Interviewer: The target is the ribosomal N-acetyltransferase YdaF from Planococcaceae.

Target sequence: MPWVGFTKKVSDSIEFIEGTLKQFDDNNGFQAGIWYRGELAGVIGLHGINWANKSTSIGYWLGEGFRGKGLMTTACKAIIDYCFNELGLKRIEIRTATENHKSQAIPERLGFQKEGCTRSSEFLYDRYVDHYVFGLIKEDYNRLA

Starting minibinder: MTKREELDRKLNELLGIPAGEVPKLHVGDPLRASAEARRQFNRAKAEAAASRSYTSAYSGFFRR

In silico complex, binder last:
Amino acid sequence: MPWVGFTKKVSDSIEFIEGTLKQFDDNNGFQAGIWYRGELAGVIGLHGINWANKSTSIGYWLGEGFRGKGLMTTACKAIIDYCFNELGLKRIEIRTATENHKSQAIPERLGFQKEGCTRSSEFLYDRYVDHYVFGLIKEDYNRLA
Amino acid sequence: MTKREELDRKLNELLGIPAGEVPKLHVGDPLRASAEARRQFNRAKAEAAASRSYTSAYSGFFRR
Repeated sequence: MPWVGFTKKVSDSIEFIEGTLKQFDDNNGFQAGIWYRGELAGVIGLHGINWANKSTSIGYWLGEGFRGKGLMTTACKAIIDYCFNELGLKRIEIRTATENHKSQAIPERLGFQKEGCTRSSEFLYDRYVDHYVFGLIKEDYNRLA
Repeated sequence: MTKREELDRKLNELLGIPAGEVPKLHVGDPLRASAEARRQFNRAKAEAAASRSYTSAYSGFFRR
């Protein structure tokens, strides 16, 4: 039913926003909308902060119509700068499905090390997928600056 | 200035890119305050889902 689909979409965005506000209030990361020429292109954020180990994981998504403009690379670089210089973190991770080449391009471009593959680490739709783990440590970040 | 507004300011300062083509980063608040922002969010999400342009941290968010 059209009404059910519309209600679901509105509820999804509100639920996402509420969760991001809670994580921010808990000092456990944040999510930021990426805006390009007044339009919302996607989201990038930190998926939890391990303060004992000073580590975090960056996640992101981008609408297809906004690809090829350097938006995610630029946004991700700003988040990385913030993590190392303002939050004082030691390590940043990005995890991508091994078949998701679009998402892999960002950490590869930004000098992350592909540190390994976690086999069958996520059940997605109808099968298990493997993840690459990309890592960037403060020492690497300092060399790339 | 709220903590969220301070973060927005800092992140956009760190973008350090020439005006006009630079993305702006906004932590949560604009999506909550605006029906137009929510429509744009849903559109961008649908496009990302169709192209699978998301990291593993968001896989559950994009499942049907």

Designer: All structures and binding outcomes here are computed predictions, not measurements.

Interviewer: What does L11A do in the first round?

Designer: It is predicted to be harmful. In the binder's first helix, L11 rests against target F30, I79 and Y82. With alanine, the binder has no reliable modelled placement, suggesting that this hydrophobic patch needs a larger side chain.

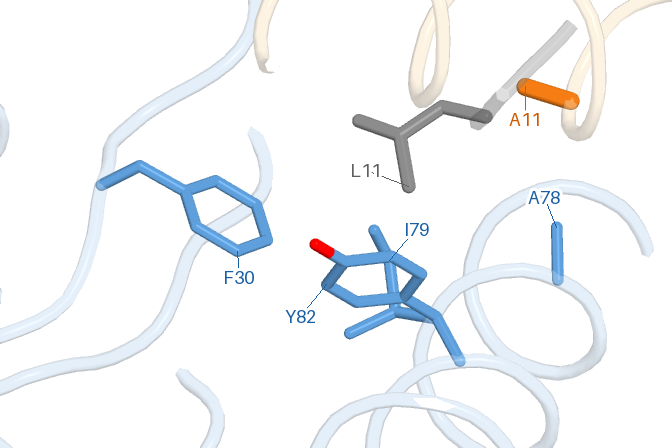
L11A beside target F30, I79 and Y82, with the old side chain gray, the new one orange and target residues blue. Each close-up shows one of several predicted models, with close polar atoms joined by dashes; only those that persist from model to model count as bonds in the text.

Interviewer: And K3R/A44L/A57D?

Designer: Predicted affinity rises, and this becomes the working design. In the third helix, A44 meets only target W61, whereas leucine also reaches L40, A41 and F66, plausibly filling hydrophobic space. R3 adds a hydrogen bond to target F24's backbone, and D57 adds one to target S57. Any of them could contribute.

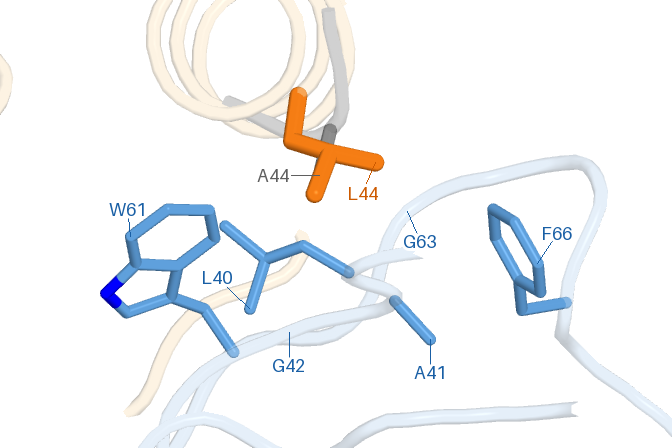
A44L among target L40, A41, W61 and F66.

Interviewer: What about P30V, in the second helix?

Designer: It underperforms in silico. Valine leans on target W35, which proline only grazes, but binder H26 and G28 lose backbone hydrogen bonds to target G33 and Q31. Proline may help hold that stretch in shape.

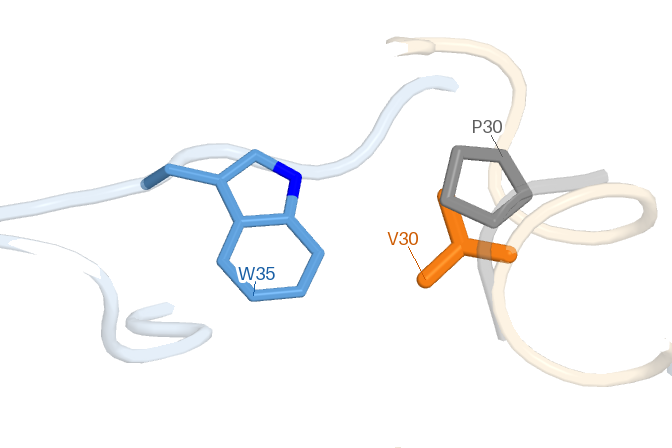
P30V beside target W35.

Interviewer: How does R4F/H26E/D57A fare?

Designer: Predicted affinity is lower. F4 adds contact with target L21, and E26 hydrogen-bonds to target W35, but A57 gives up the bond to target S57. That loss may matter, though it isn't isolated.

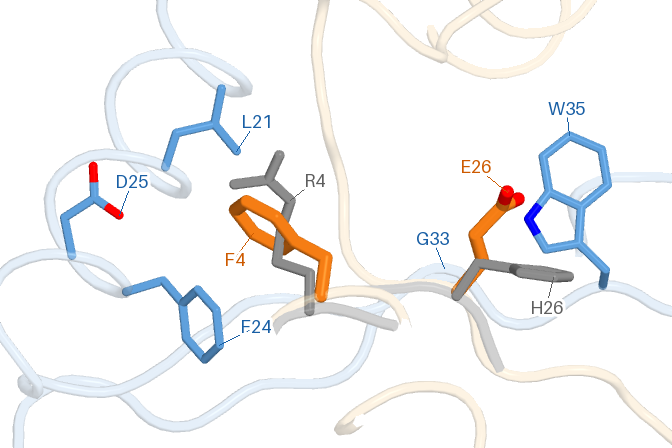
H26E and R4F near target L21, F24, G33 and W35.

Interviewer: And P23T, in the binder's strand?

Designer: It is computed to be favorable and joins the working design. Proline only brushes target W35; threonine contacts L71, while binder V22 gains backbone pairing with target R37. Threonine suits strands and has the backbone NH that proline lacks, which may ease pairing.

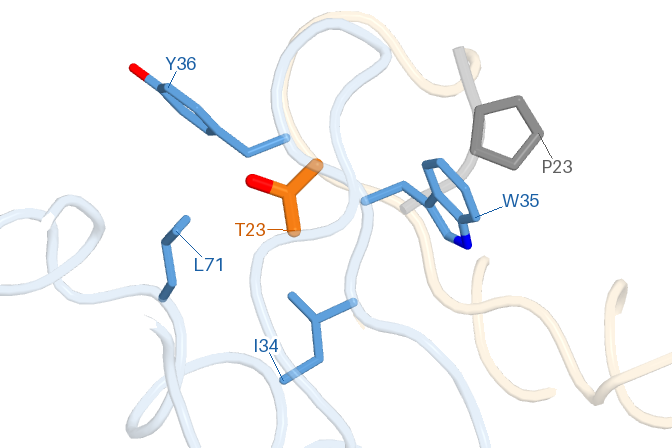
P23T near target I34, W35 and L71, with the old binder laid onto the new pose.

Interviewer: What happens with R32A?

Designer: It is predicted to be harmless but no help, so R32 stays. Neither side chain keeps a consistent hold on the target from this second-helix position.

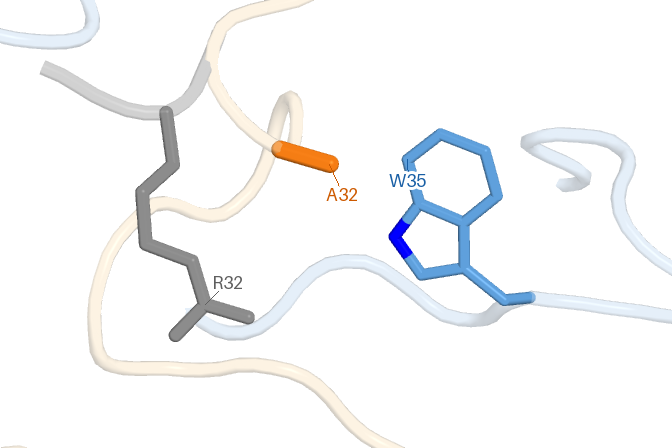
R32A near target W35, with the old binder laid onto the new pose.

Interviewer: And L14Y/K24L?

Designer: Predicted affinity rises sharply, and both enter the working design. Y14 keeps leucine's contacts with target A78, D81 and Y82, reaches N85 and hydrogen-bonds to E86. K24 pairs with target W35's backbone, whereas L24 nestles against I34 and A75. The strand shifts register, with binder T23 now pairing with target W35. Both the added reach and the hydrophobic burial could help.

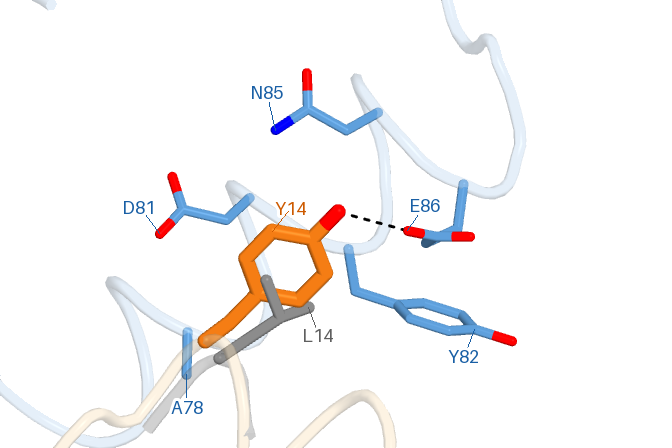
L14Y beside target A78, D81, Y82, N85 and E86.

Interviewer: What does V27Y/R63Y do?

Designer: It is computed to be strongly unfavorable. V27 fits among target F16, T20, Q31 and A32; the bulkier tyrosine lies against F16, I17 and L40 instead. In the fourth helix, Y63 forfeits arginine's salt bridge to target E122 and hydrogen bond to F123's backbone. Either could be costly.

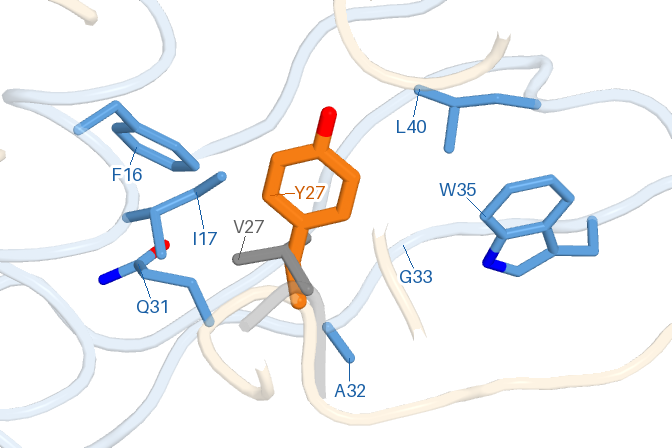
V27Y near target F16, I17, Q31 and L40.

Interviewer: How about Q40I/T55I?

Designer: Predicted affinity falls. Q40 and the loop residue T55 hydrogen-bond to the backbones of target L40 and Y60, respectively, which isoleucine's side chain cannot do. I40 loses touch, and I55 makes backbone bonds to target N100 and S103 instead.

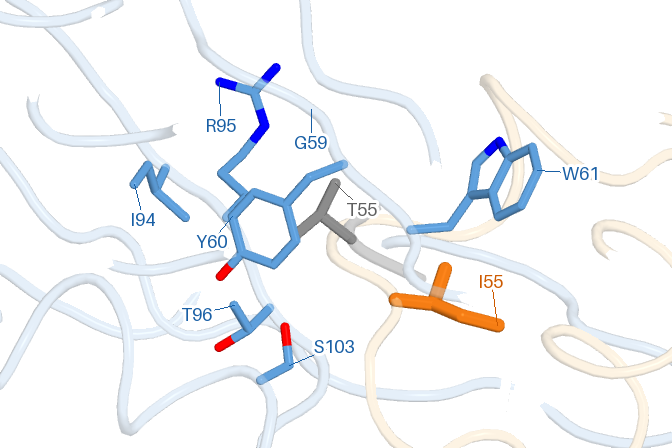
T55I near target Y60, R95 and S103.

Interviewer: And N42W, in the third helix?

Designer: Predicted affinity is essentially unchanged, so N42 stays. Asparagine skims target K9 and S13; tryptophan contacts D12 and S13 and hydrogen-bonds to the latter. Losses elsewhere, including binder Q40's contact with target L40, may offset that.

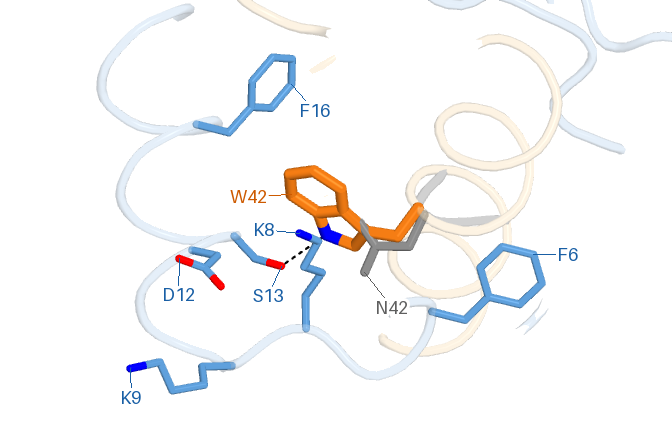
N42W near target K9, D12 and S13.

Interviewer: What comes of V22I/F41Y?

Designer: The pair underperforms in silico. I22 makes firmer contact with target L71. F41 sits among target F16, L40, V43 and W61, and tyrosine trades V43 for S13. Its hydroxyl may suit that hydrophobic pocket poorly.

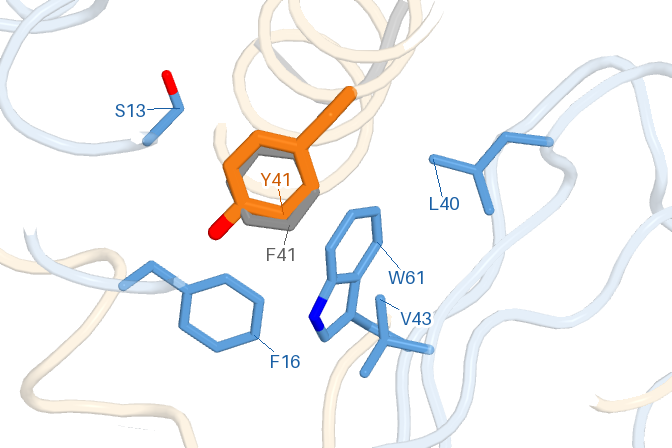
F41Y among target S13, F16, L40, V43 and W61.

Interviewer: And R4P/H26A/F62K?

Designer: Predicted affinity is much lower. P4 loses target L21 and may strain the first helix. A26 abandons histidine's contacts with target T20, L21 and F24, and K62 loses phenylalanine's contact with target W61. The blame can't be apportioned.

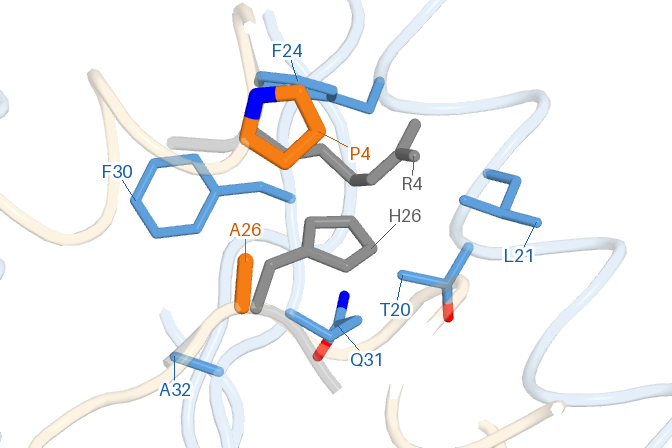
H26A and R4P near target T20, L21 and F24.

Interviewer: What about F62L/R63F?

Designer: This is predicted to be harmful. L62 only grazes target W61, and F63 loses arginine's links to target E122, F123 and L124. As with tyrosine, an aromatic ring supplies no charge for the salt bridge.

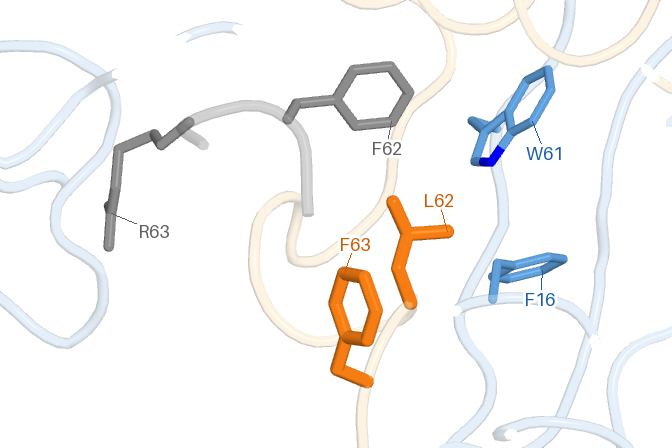
R63F and F62L with target F16 and W61, the old binder laid onto the new pose.

Interviewer: How does E21I/P30A/L44F do?

Designer: It is computed to be unfavorable. I21 keeps backbone pairing with target R37 but loses packing against Y36 and R37. A30 still meets target W35. F44 trades target F66 for G63, so a ring may fit less well than leucine.

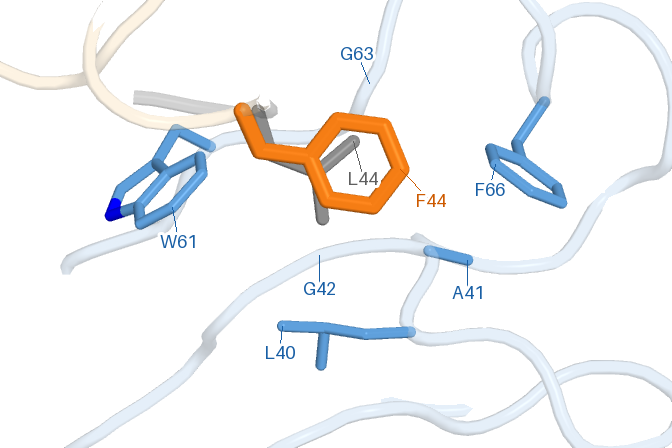
L44F among target L40, W61, G63 and F66.

Interviewer: And L24E/L44A?

Designer: Predicted affinity falls steeply. E24 leaves target I34 and A75, and the strand slips back to its earlier register. A44 retains only target W61. Losing either hydrophobic anchor could explain it.

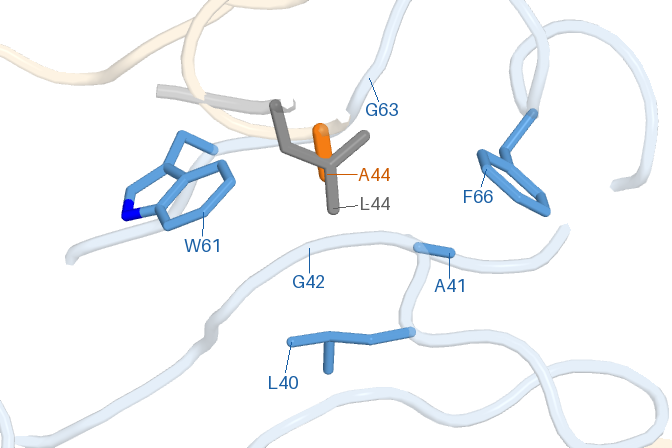
L44A among target L40, A41, W61 and F66.

Interviewer: What does E21P/H26E/D57P give?

Designer: It underperforms badly in silico. P21 preserves glutamate's contacts, but E26 largely withdraws from target T20, L21 and F24, a poor setting for a charge. P57 loses the bond to target S57 and may distort the fourth helix.

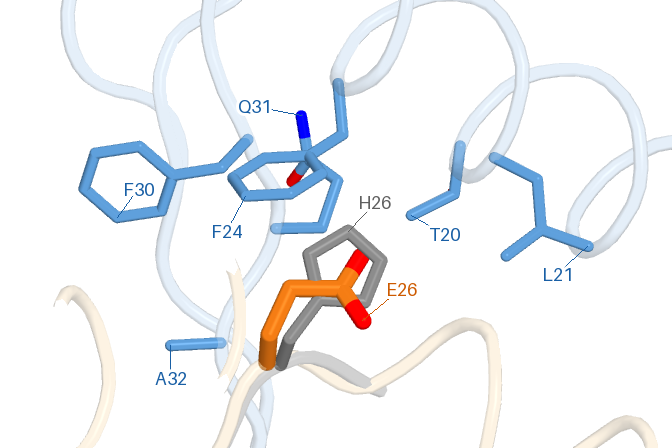
H26E near target T20, L21 and F24.

Interviewer: And L11F/R38Q/F41Y?

Designer: The combination is predicted to be very harmful. F11 keeps leucine's partners and adds target A32, position 38 stays marginal, and Y41 again trades target V43 for S13. Crowding at 11 is possible, but the contacts don't explain so large a drop.

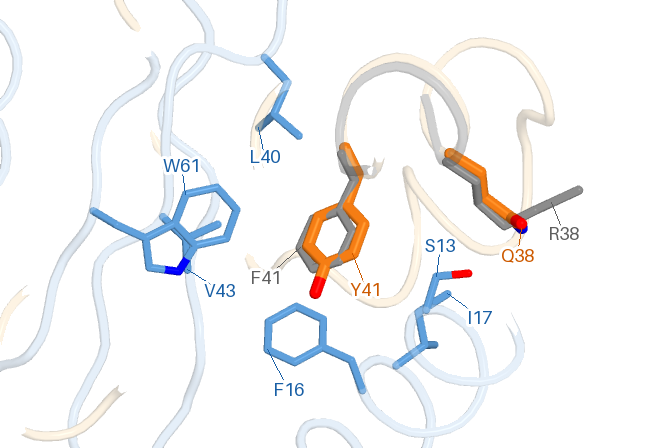
F41Y and R38Q near target S13, F16, I17 and V43.

Interviewer: What about L25E/L31I/L44K?

Designer: Predicted affinity is far lower. E25 keeps its backbone pairing but loses packing against target W35, and I31 lets go of target F16 and I17. K44 gains a salt bridge to target E39, yet loses A41 and brings charge to a hydrophobic patch.

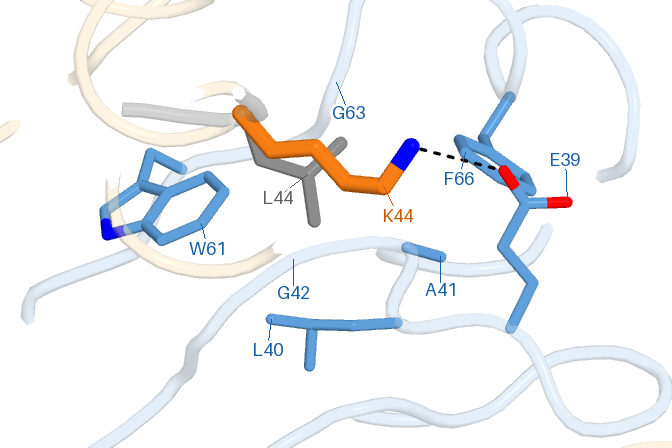
L44K among target E39, L40, W61 and F66.

Interviewer: Which design is best overall?

Designer: The working design carrying K3R/L14Y/P23T/K24L/A44L/A57D. Its predicted affinity is far higher than the start's, and its modelled interface is confident.

Final sequence: MTRREELDRKLNEYLGIPAGEVTLLHVGDPLRASAEARRQFNRLKAEAAASRSYTSDYSGFFRR

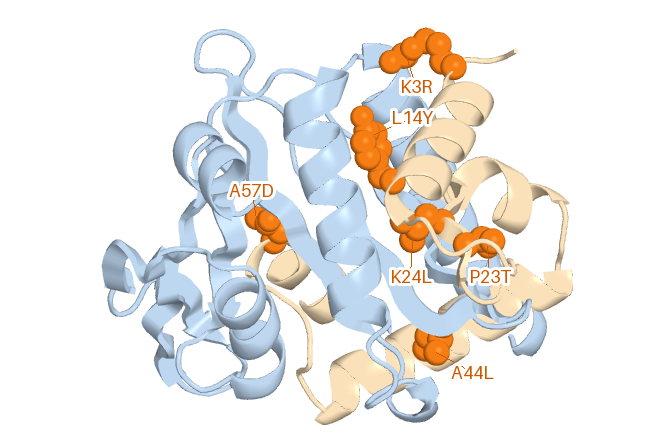
The final complex, with the target pale blue, the binder pale orange and side chains that differ from the start as orange spheres.

Interviewer: What does this target want from a binder?

Designer: The predictions favor well-fitted hydrophobic side chains: binder L11 against target F30, I79 and Y82; L24 against target I34 and A75; and F41, L44 and F62 around target W61. They favor a strand that pairs with the target's, with T23 in it, P30 beyond it, and H26, V27 and L31 covering the target's helix from F16 to F24.

The favored polar links are binder Y14 to target E86, D57 to target S57, R63 to target E122, and Q40 and T55 to the target's backbone.

They disfavor shrinking the hydrophobic anchors, putting charge on them, adding proline within helices or replacing R63 with an aromatic, and extra contacts alone promise nothing. Most of these preferences are inferred from combined substitutions; only those at binder positions 11, 23 and 30 are backed by single ones.